Designing a minibinder for a Belnapia CdiI domain

A protein surface that mixes nonpolar side chains with charged ones poses a problem of balance: a binder has to cover the greasy parts without leaving buried polar groups unpartnered. The target here, a CdiI immunity protein domain-containing protein from Belnapia, presents such a surface across its helices and loops.

Target sequence: MAALYPHLAGFIQAWFHQDCDLDGDDAAIMAKVRQVTTPGERAVIAADIRRFLAGHRGSLADAAFLRHLEPDIDPSADGQPAAWLQEILRRLEES

Starting design, a helical minibinder of 89 residues: SAIKELQKAVEEMREIVKNATDINTLKQRYLELKDYSIKLMKGDPGVAIIAQFFDELIMGAESLDTVKRRLVRLLSPLAWHLMMREESQ

Predicted starting complex, target first:
């Protein structure tokens, strides 16, 4: 079966892996992402984030993050990856 | 296509990284991949930008294990970038 959030999963796995701190903090990583992506590509990732957050609420979203996105690490500092996704969404949509 | 050729080169580089035993040989293979990637994708500045992020980190590393880790770090965003461009065609 095709992954439910393929652009989001691919994005997280590419940019937020075990050595991602070599790129800096999340703001530095997202600045690099913006340099190499088009607005349309960022919109596709953002749409996956919005679908994920709309389909999963509260603590259920944190478990769903691990199950559906299969990240190498939990990229949030506090075990709240759904809140982390809301911040990533804001950064993807910055002008 | 240029995208498919570069995807093949990235996957070959993953095997080279996995099997490498010499730091200078591996750094030379990185430089070859970088040059090939930029030439093959000259209309796509994202490839050059991704390489720019990693060049000093890779060439300045002093151990084989560090070069390997940093190359894996480069190859993931590069493969992802190529996939996104392929879907846009």
């Amino acid at each position: 079966m095709a992954a439910l959030y393929p652009h989001l999963a691919g994005f997280i796995q590419a940019w937020f892996h075990q050595d991602c701190d070599l790129d800096g903090d999340d703001a530095a990583i997202m600045a690099k992402v913006r340099q190499v992506t088009t607005p349309g590509e960022r919109a596709v990732i953002a749409a996956d984030i919005r679908r994920f957050l709309a389909g999963h609420r509260g603590s259920l979203a944190d478990a769903a993050f691990l199950r559906h996105l299969e990240p190498d690490i939990d990229p949030s500092a506090d075990g709240q990856p759904a809140a982390w996704l809301q911040e990533i969404l804001r950064r993807l949509e910055e002008s | 296509s240029a995208i498919k050729e570069l995807q093949k080169a990235v996957e070959e580089m993953r095997e080279i990284v996995k099997n490498a035993t010499d730091i200078n040989t591996l750094k030379q293979r990185y430089l070859e991949l970088k040059d090939y990637s930029i030439k093959l994708m000259k209309g796509d500045p994202g490839v050059a930008i991704i390489a720019q992020f990693f060049d000093e980190l890779i060439m300045g590393a002093e151990s084989l294990d560090t070069v390997k880790r940093r190359l894996v770090r480069l190859l993931s965003p590069l493969a992802w970038h190529l996939m996104m461009r392929e879907e846009s065609q």

All structures and outcomes below are computational predictions, not laboratory measurements. Each variant is made from the working design, the best so far, and compared with it. Changes are always to the binder.

1. The change is G to I at position 46, in helix 3, where glycine only grazes target V36. Predicted binding holds, and the working design keeps glycine. Isoleucine also just brushes V36, so it probably adds little buried surface, although contacts shift around binder W80 and H81.

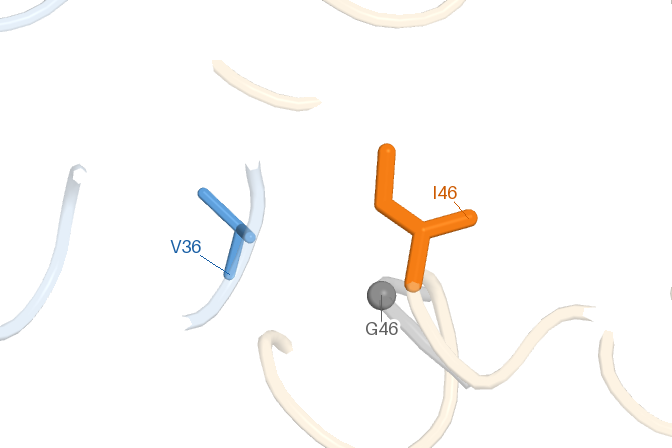
G to I at position 46 beside target V36, with the old side chain gray, the new one orange and target residues blue. Dashes in these pictures mark polar contacts in a single prediction; the description keeps to bonds found in a majority of the models.

2. The binder is changed by W to T at position 80, in helix 4, where tryptophan lies against target G10, F11, A14, W15, T37 and I45. What follows is a severe predicted impairment, and tryptophan stays. The variant cannot be placed reliably on the target, plausibly because threonine is too small and polar to fill this nonpolar pocket.

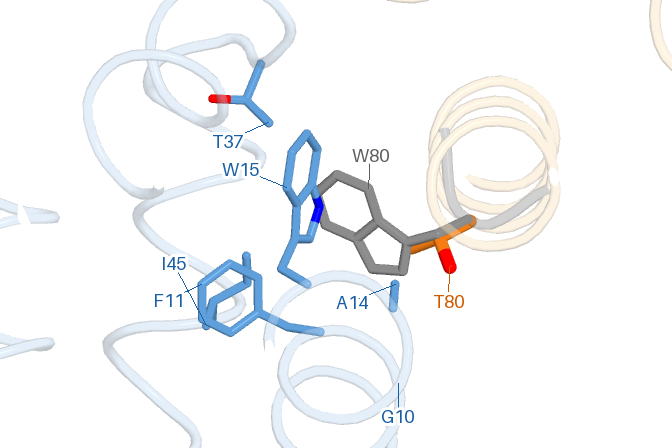
W to T at position 80, overlaid on the earlier design's pose, with target G10, F11, A14, W15, T37 and I45.

3. The same pocket-filling tryptophan undergoes W to F at position 80. The outcome is a predicted gain in binding, and F80 enters the working design. Phenylalanine contacts target G10, F11, A14 and I45, while binder F53 now reaches target W15 and binder P77 reaches target A14. The smaller ring may let its neighbours settle closer.

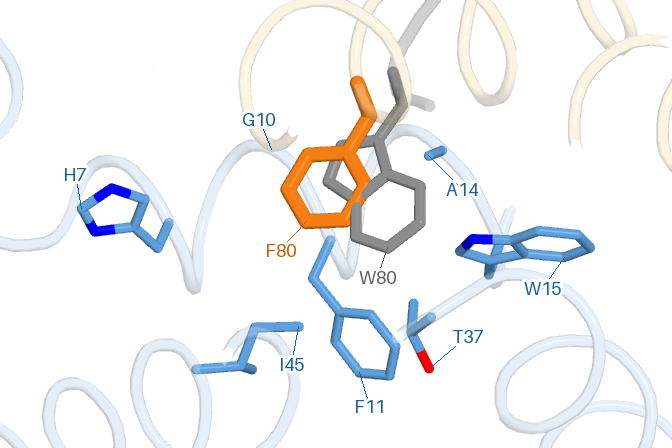
W to F at position 80, among target G10, F11, A14, W15, T37 and I45.

4. R to Q at position 73, in helix 4, replaces an arginine that rests on target H17, D19 and L22 and forms a salt bridge with D72. Modelled binding holds, so arginine remains. Glutamine retains the H17 and D19 contacts, suggesting that the salt bridge is dispensable.

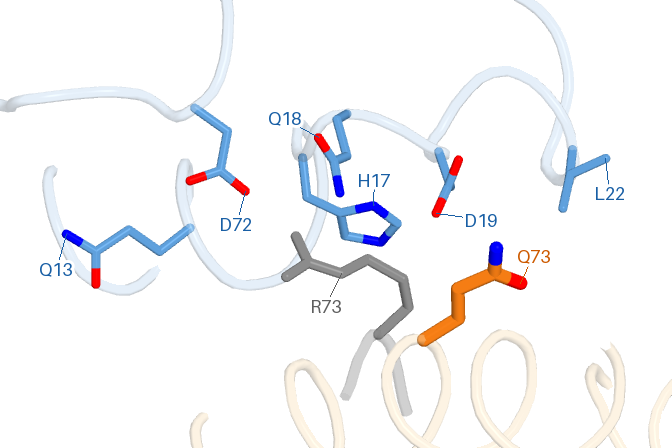
R to Q at position 73, near target H17, D19, L22 and D72.

5. This variant carries F to M at position 54, a helix 3 site with no consistent target contact. No net effect is predicted, and phenylalanine stays. Methionine does not engage the target either, which probably explains the tolerance, even though binder R73 stops packing against target D19.

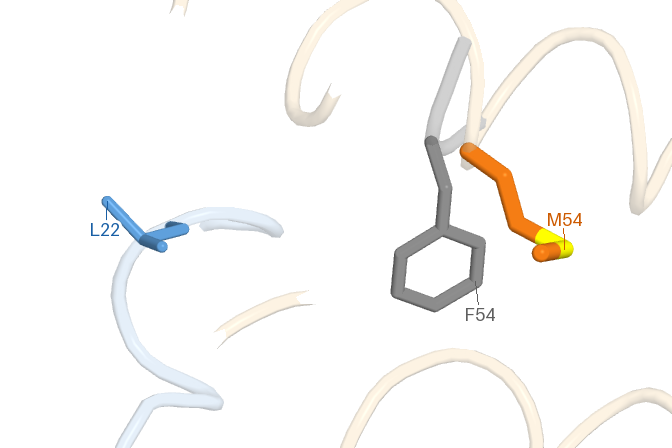
F to M at position 54, shown with target L22.

6. R to P at position 85, in helix 4, replaces an arginine that hydrogen-bonds to the backbone of target V36 and pairs with target E41. The outcome is a large loss of predicted binding, and the change is dropped. No dependable bound arrangement emerges. Proline cannot supply either interaction and may also distort the helix.

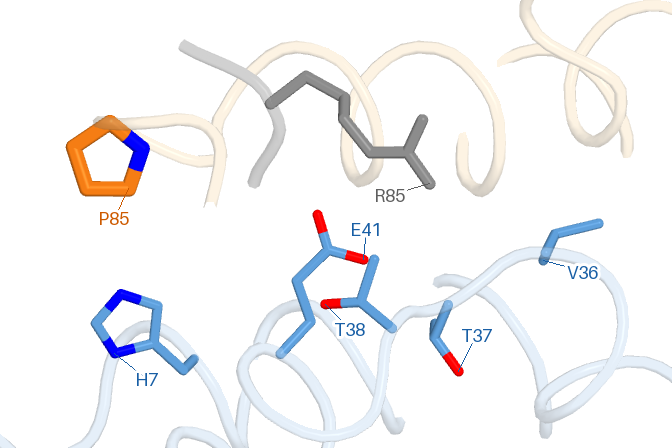
R to P at position 85, overlaid on the earlier design's pose, with target V36, T37, T38 and E41.

7. Here the change is F to V at position 80, whose ring meets target G10, F11, A14 and I45. Computed binding worsens sharply, and phenylalanine is retained. The binder's placement becomes uncertain, as with threonine. Being nonpolar is apparently insufficient, since a short, branched side chain probably leaves the pocket unfilled.

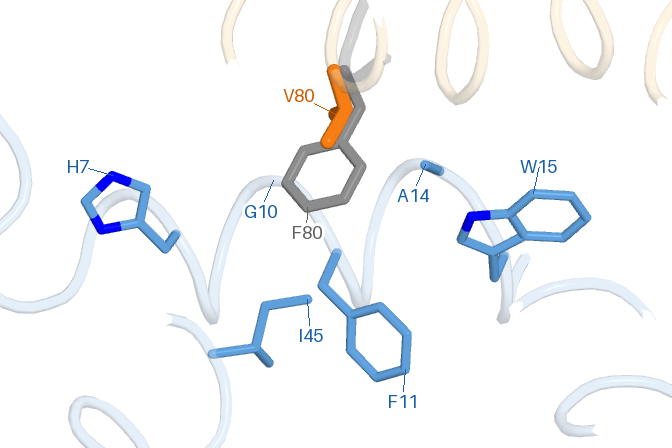
F to V at position 80, overlaid on the earlier design's pose, with target G10, F11, A14 and I45.

8. The binder is changed by S to R at position 76, in helix 4, where serine touches target A14. Enhanced binding is predicted, and R76 is carried forward. Arginine keeps that contact, extends to target H17 and forms a salt bridge with target D72. Its length and positive charge seem to recruit partners beyond serine's reach.

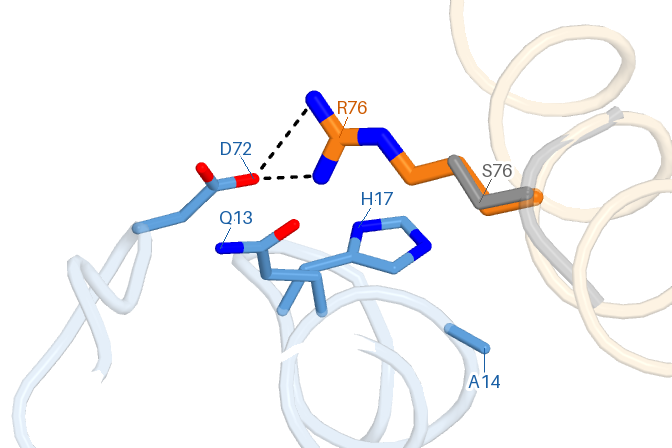
S to R at position 76, with target Q13, A14, H17 and D72.

9. R to W at position 85 exchanges the arginine that links the target's V36 backbone and E41 side chain. The outcome is a large predicted loss, so arginine stays. The modelled complex is too uncertain to interpret. Tryptophan suits a helix better than proline does, so the two results together point to arginine's polar interactions, though bulk may also matter.

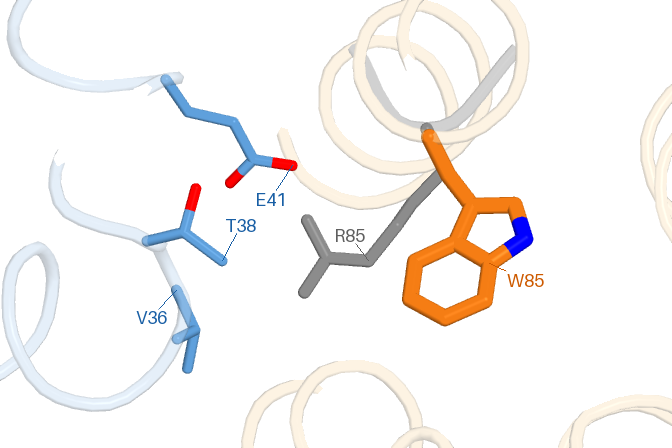
R to W at position 85, with target V36, T38 and E41.

10. P to I at position 77 alters a helix 4 residue lying against target A14 and W15. Predicted binding improves, and I77 joins the working design. Isoleucine has the same partners, so contacts alone do not explain the gain. It may fit them more snugly or allow a more regular helix by restoring a backbone hydrogen-bond donor.

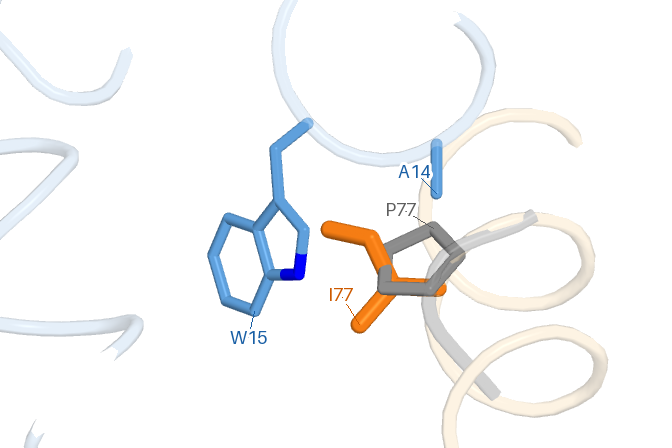
P to I at position 77, beside target A14 and W15.

11. This variant has I to M at position 50, in helix 3, where isoleucine leans on target V36. No net effect follows in the prediction, and isoleucine is kept. Methionine also covers V36, suggesting that either nonpolar chain serves. Contacts around binder R73 and R76 rearrange without evident benefit.

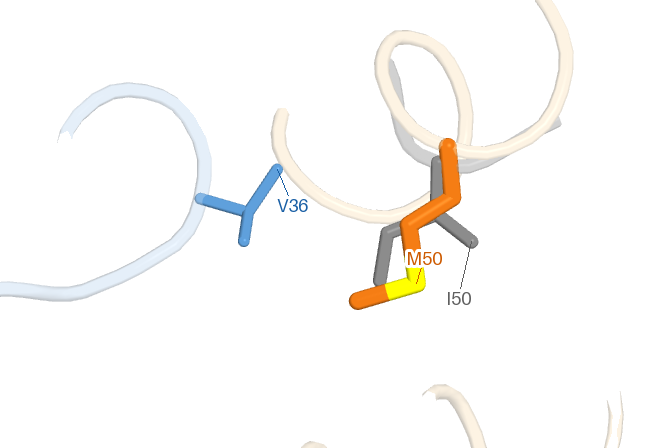
I to M at position 50, beside target V36.

12. Two helix 4 changes come together: R to V at position 69, which forms a salt bridge with target D19, and I to V at position 77, which touches target A14 and W15. The outcome is no real change in predicted binding, and neither is adopted. Binder V69 scarcely reaches its former partner, V77 keeps isoleucine's contacts, and binder M83 now meets target H7. The salt bridge looks expendable, although opposing effects could cancel.

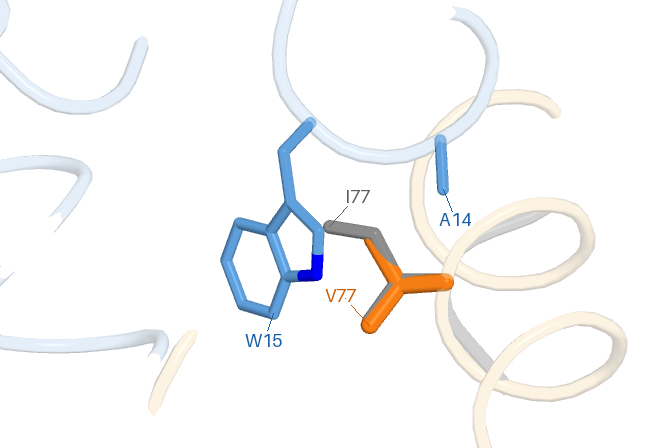
I to V at position 77, beside target A14 and W15.

13. E to I at position 87, near the end of helix 4, replaces a glutamate that touches and hydrogen-bonds to target H7. Computed binding holds, leaving the working design unchanged. Isoleucine rests against H7 without the hydrogen bond, which may be worth little or be offset by nonpolar contact.

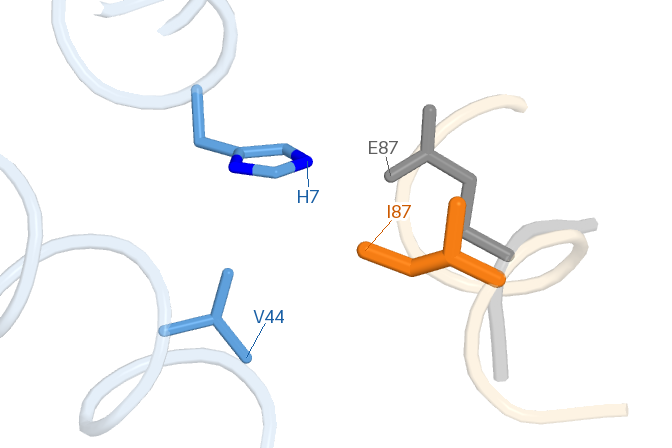
E to I at position 87, with target H7 and V44.

14. The binder is changed by R to Y at position 73 and E to Y at position 87. The arginine contacts target H17 and D19 and here pairs with D23, while the glutamate engages target H7. What follows is a predicted enhancement, and both tyrosines are carried forward. Binder Y73 lies against target H17 and D19, hydrogen-bonding to the latter. Binder Y87 spans target H7 and V44, and binder M83 also reaches H7. The rings probably cover more surface, but neither can be credited separately.

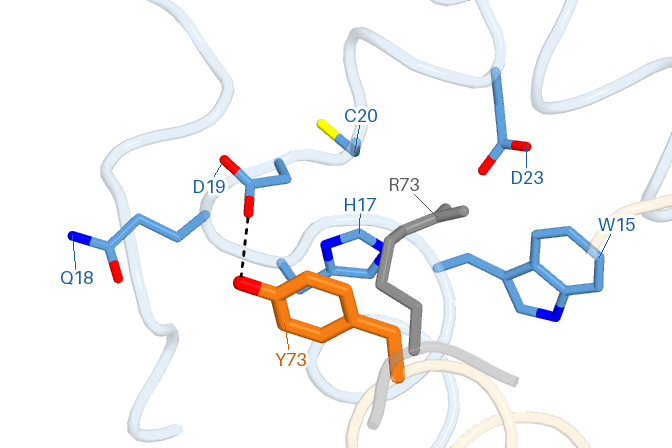
R to Y at position 73, with target W15, H17, Q18, D19, C20 and D23.

15. M to Y at position 84 alters a helix 4 residue nestled among target H7, E41 and V44. The outcome is a large loss of predicted binding, and methionine stays. Tyrosine keeps these partners and adds a hydrogen bond to H7, but binder M83 and Y87 lose target H7, and binder F80 loses target W15. The rigid ring may prop the surfaces apart.

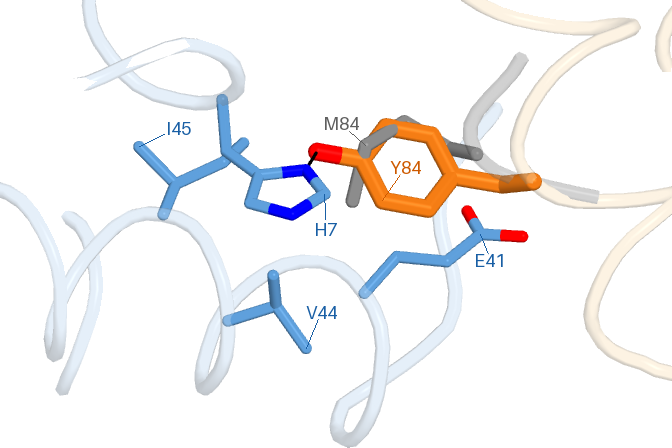
M to Y at position 84, among target H7, E41, V44 and I45.

16. This variant combines F to I at position 53, in helix 3 against target W15, K32 and Q35, with F to Y at position 80, against target G10, F11, A14, W15 and I45. Predicted binding worsens, and both phenylalanines remain. Binder I53 gives up target Q35, which binder I49 picks up. Binder Y80 hydrogen-bonds to the target's H7 backbone but loses W15, and binder M83 leaves H7. Reduced coverage at 53 or an awkward hydroxyl at 80 could be responsible.

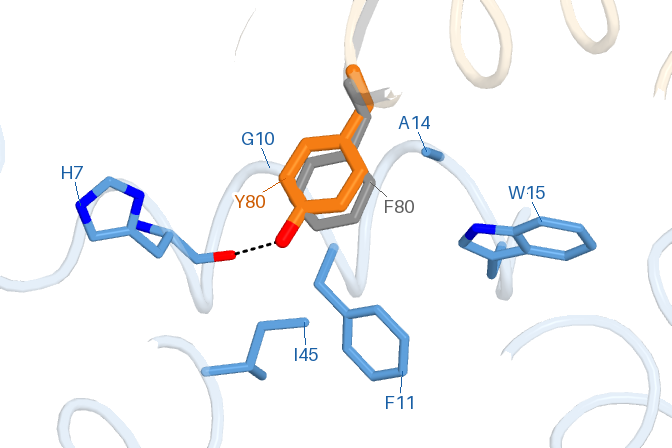
F to Y at position 80, among target H7, G10, F11, A14, W15 and I45.

17. The binder is changed by F to W at position 80 alone, within the same pocket. Impaired binding is predicted, so phenylalanine stays. Tryptophan gains target V36 and T37 but loses I45, and contacts shift along helix 4, with binder R76 leaving target A14 and binder M83 leaving target H7. Consistent with variant 3, the larger ring seems to seat the helix less well.

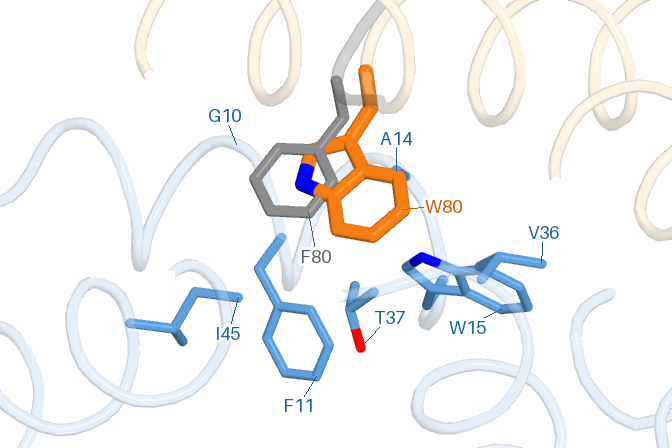
F to W at position 80, among target G10, F11, A14, W15, V36, T37 and I45.

The best design is variant 14, which differs from the start in carrying Y73, R76, I77, F80 and Y87. It is predicted to bind far better than the start, with a confidently modelled interface.

Final sequence: SAIKELQKAVEEMREIVKNATDINTLKQRYLELKDYSIKLMKGDPGVAIIAQFFDELIMGAESLDTVKRRLVYLLRILAFHLMMREYSQ

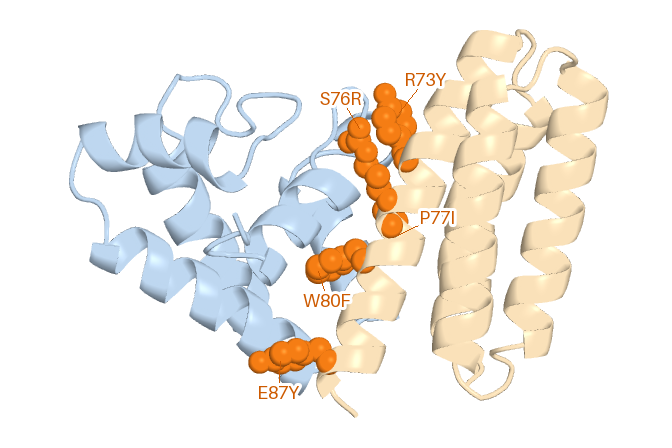
The final complex, with the target pale blue, the binder pale orange and side chains that differ from the start as orange spheres.

The predictions favor a binder whose helix 4 carries most of the interface, supported by nonpolar helix 3 residues at 49, 50 and 53 against target V36, W15, K32 and Q35. At the centre, they favor phenylalanine at 80 in the pocket around target F11 and I45, isoleucine over proline at 77, and flexible methionine at 84. Arginine suits position 85, where it engages target E41 and the V36 backbone, and position 76, where it reaches target D72. Tyrosines at 73 and 87 are favored as a pair, while positions 46, 50, 54 and 69 appear tolerant of the changes tried. The choices to avoid most are short side chains at 80, tyrosine at 84, and proline or tryptophan at 85; tryptophan at 80 carries a smaller but clear predicted cost.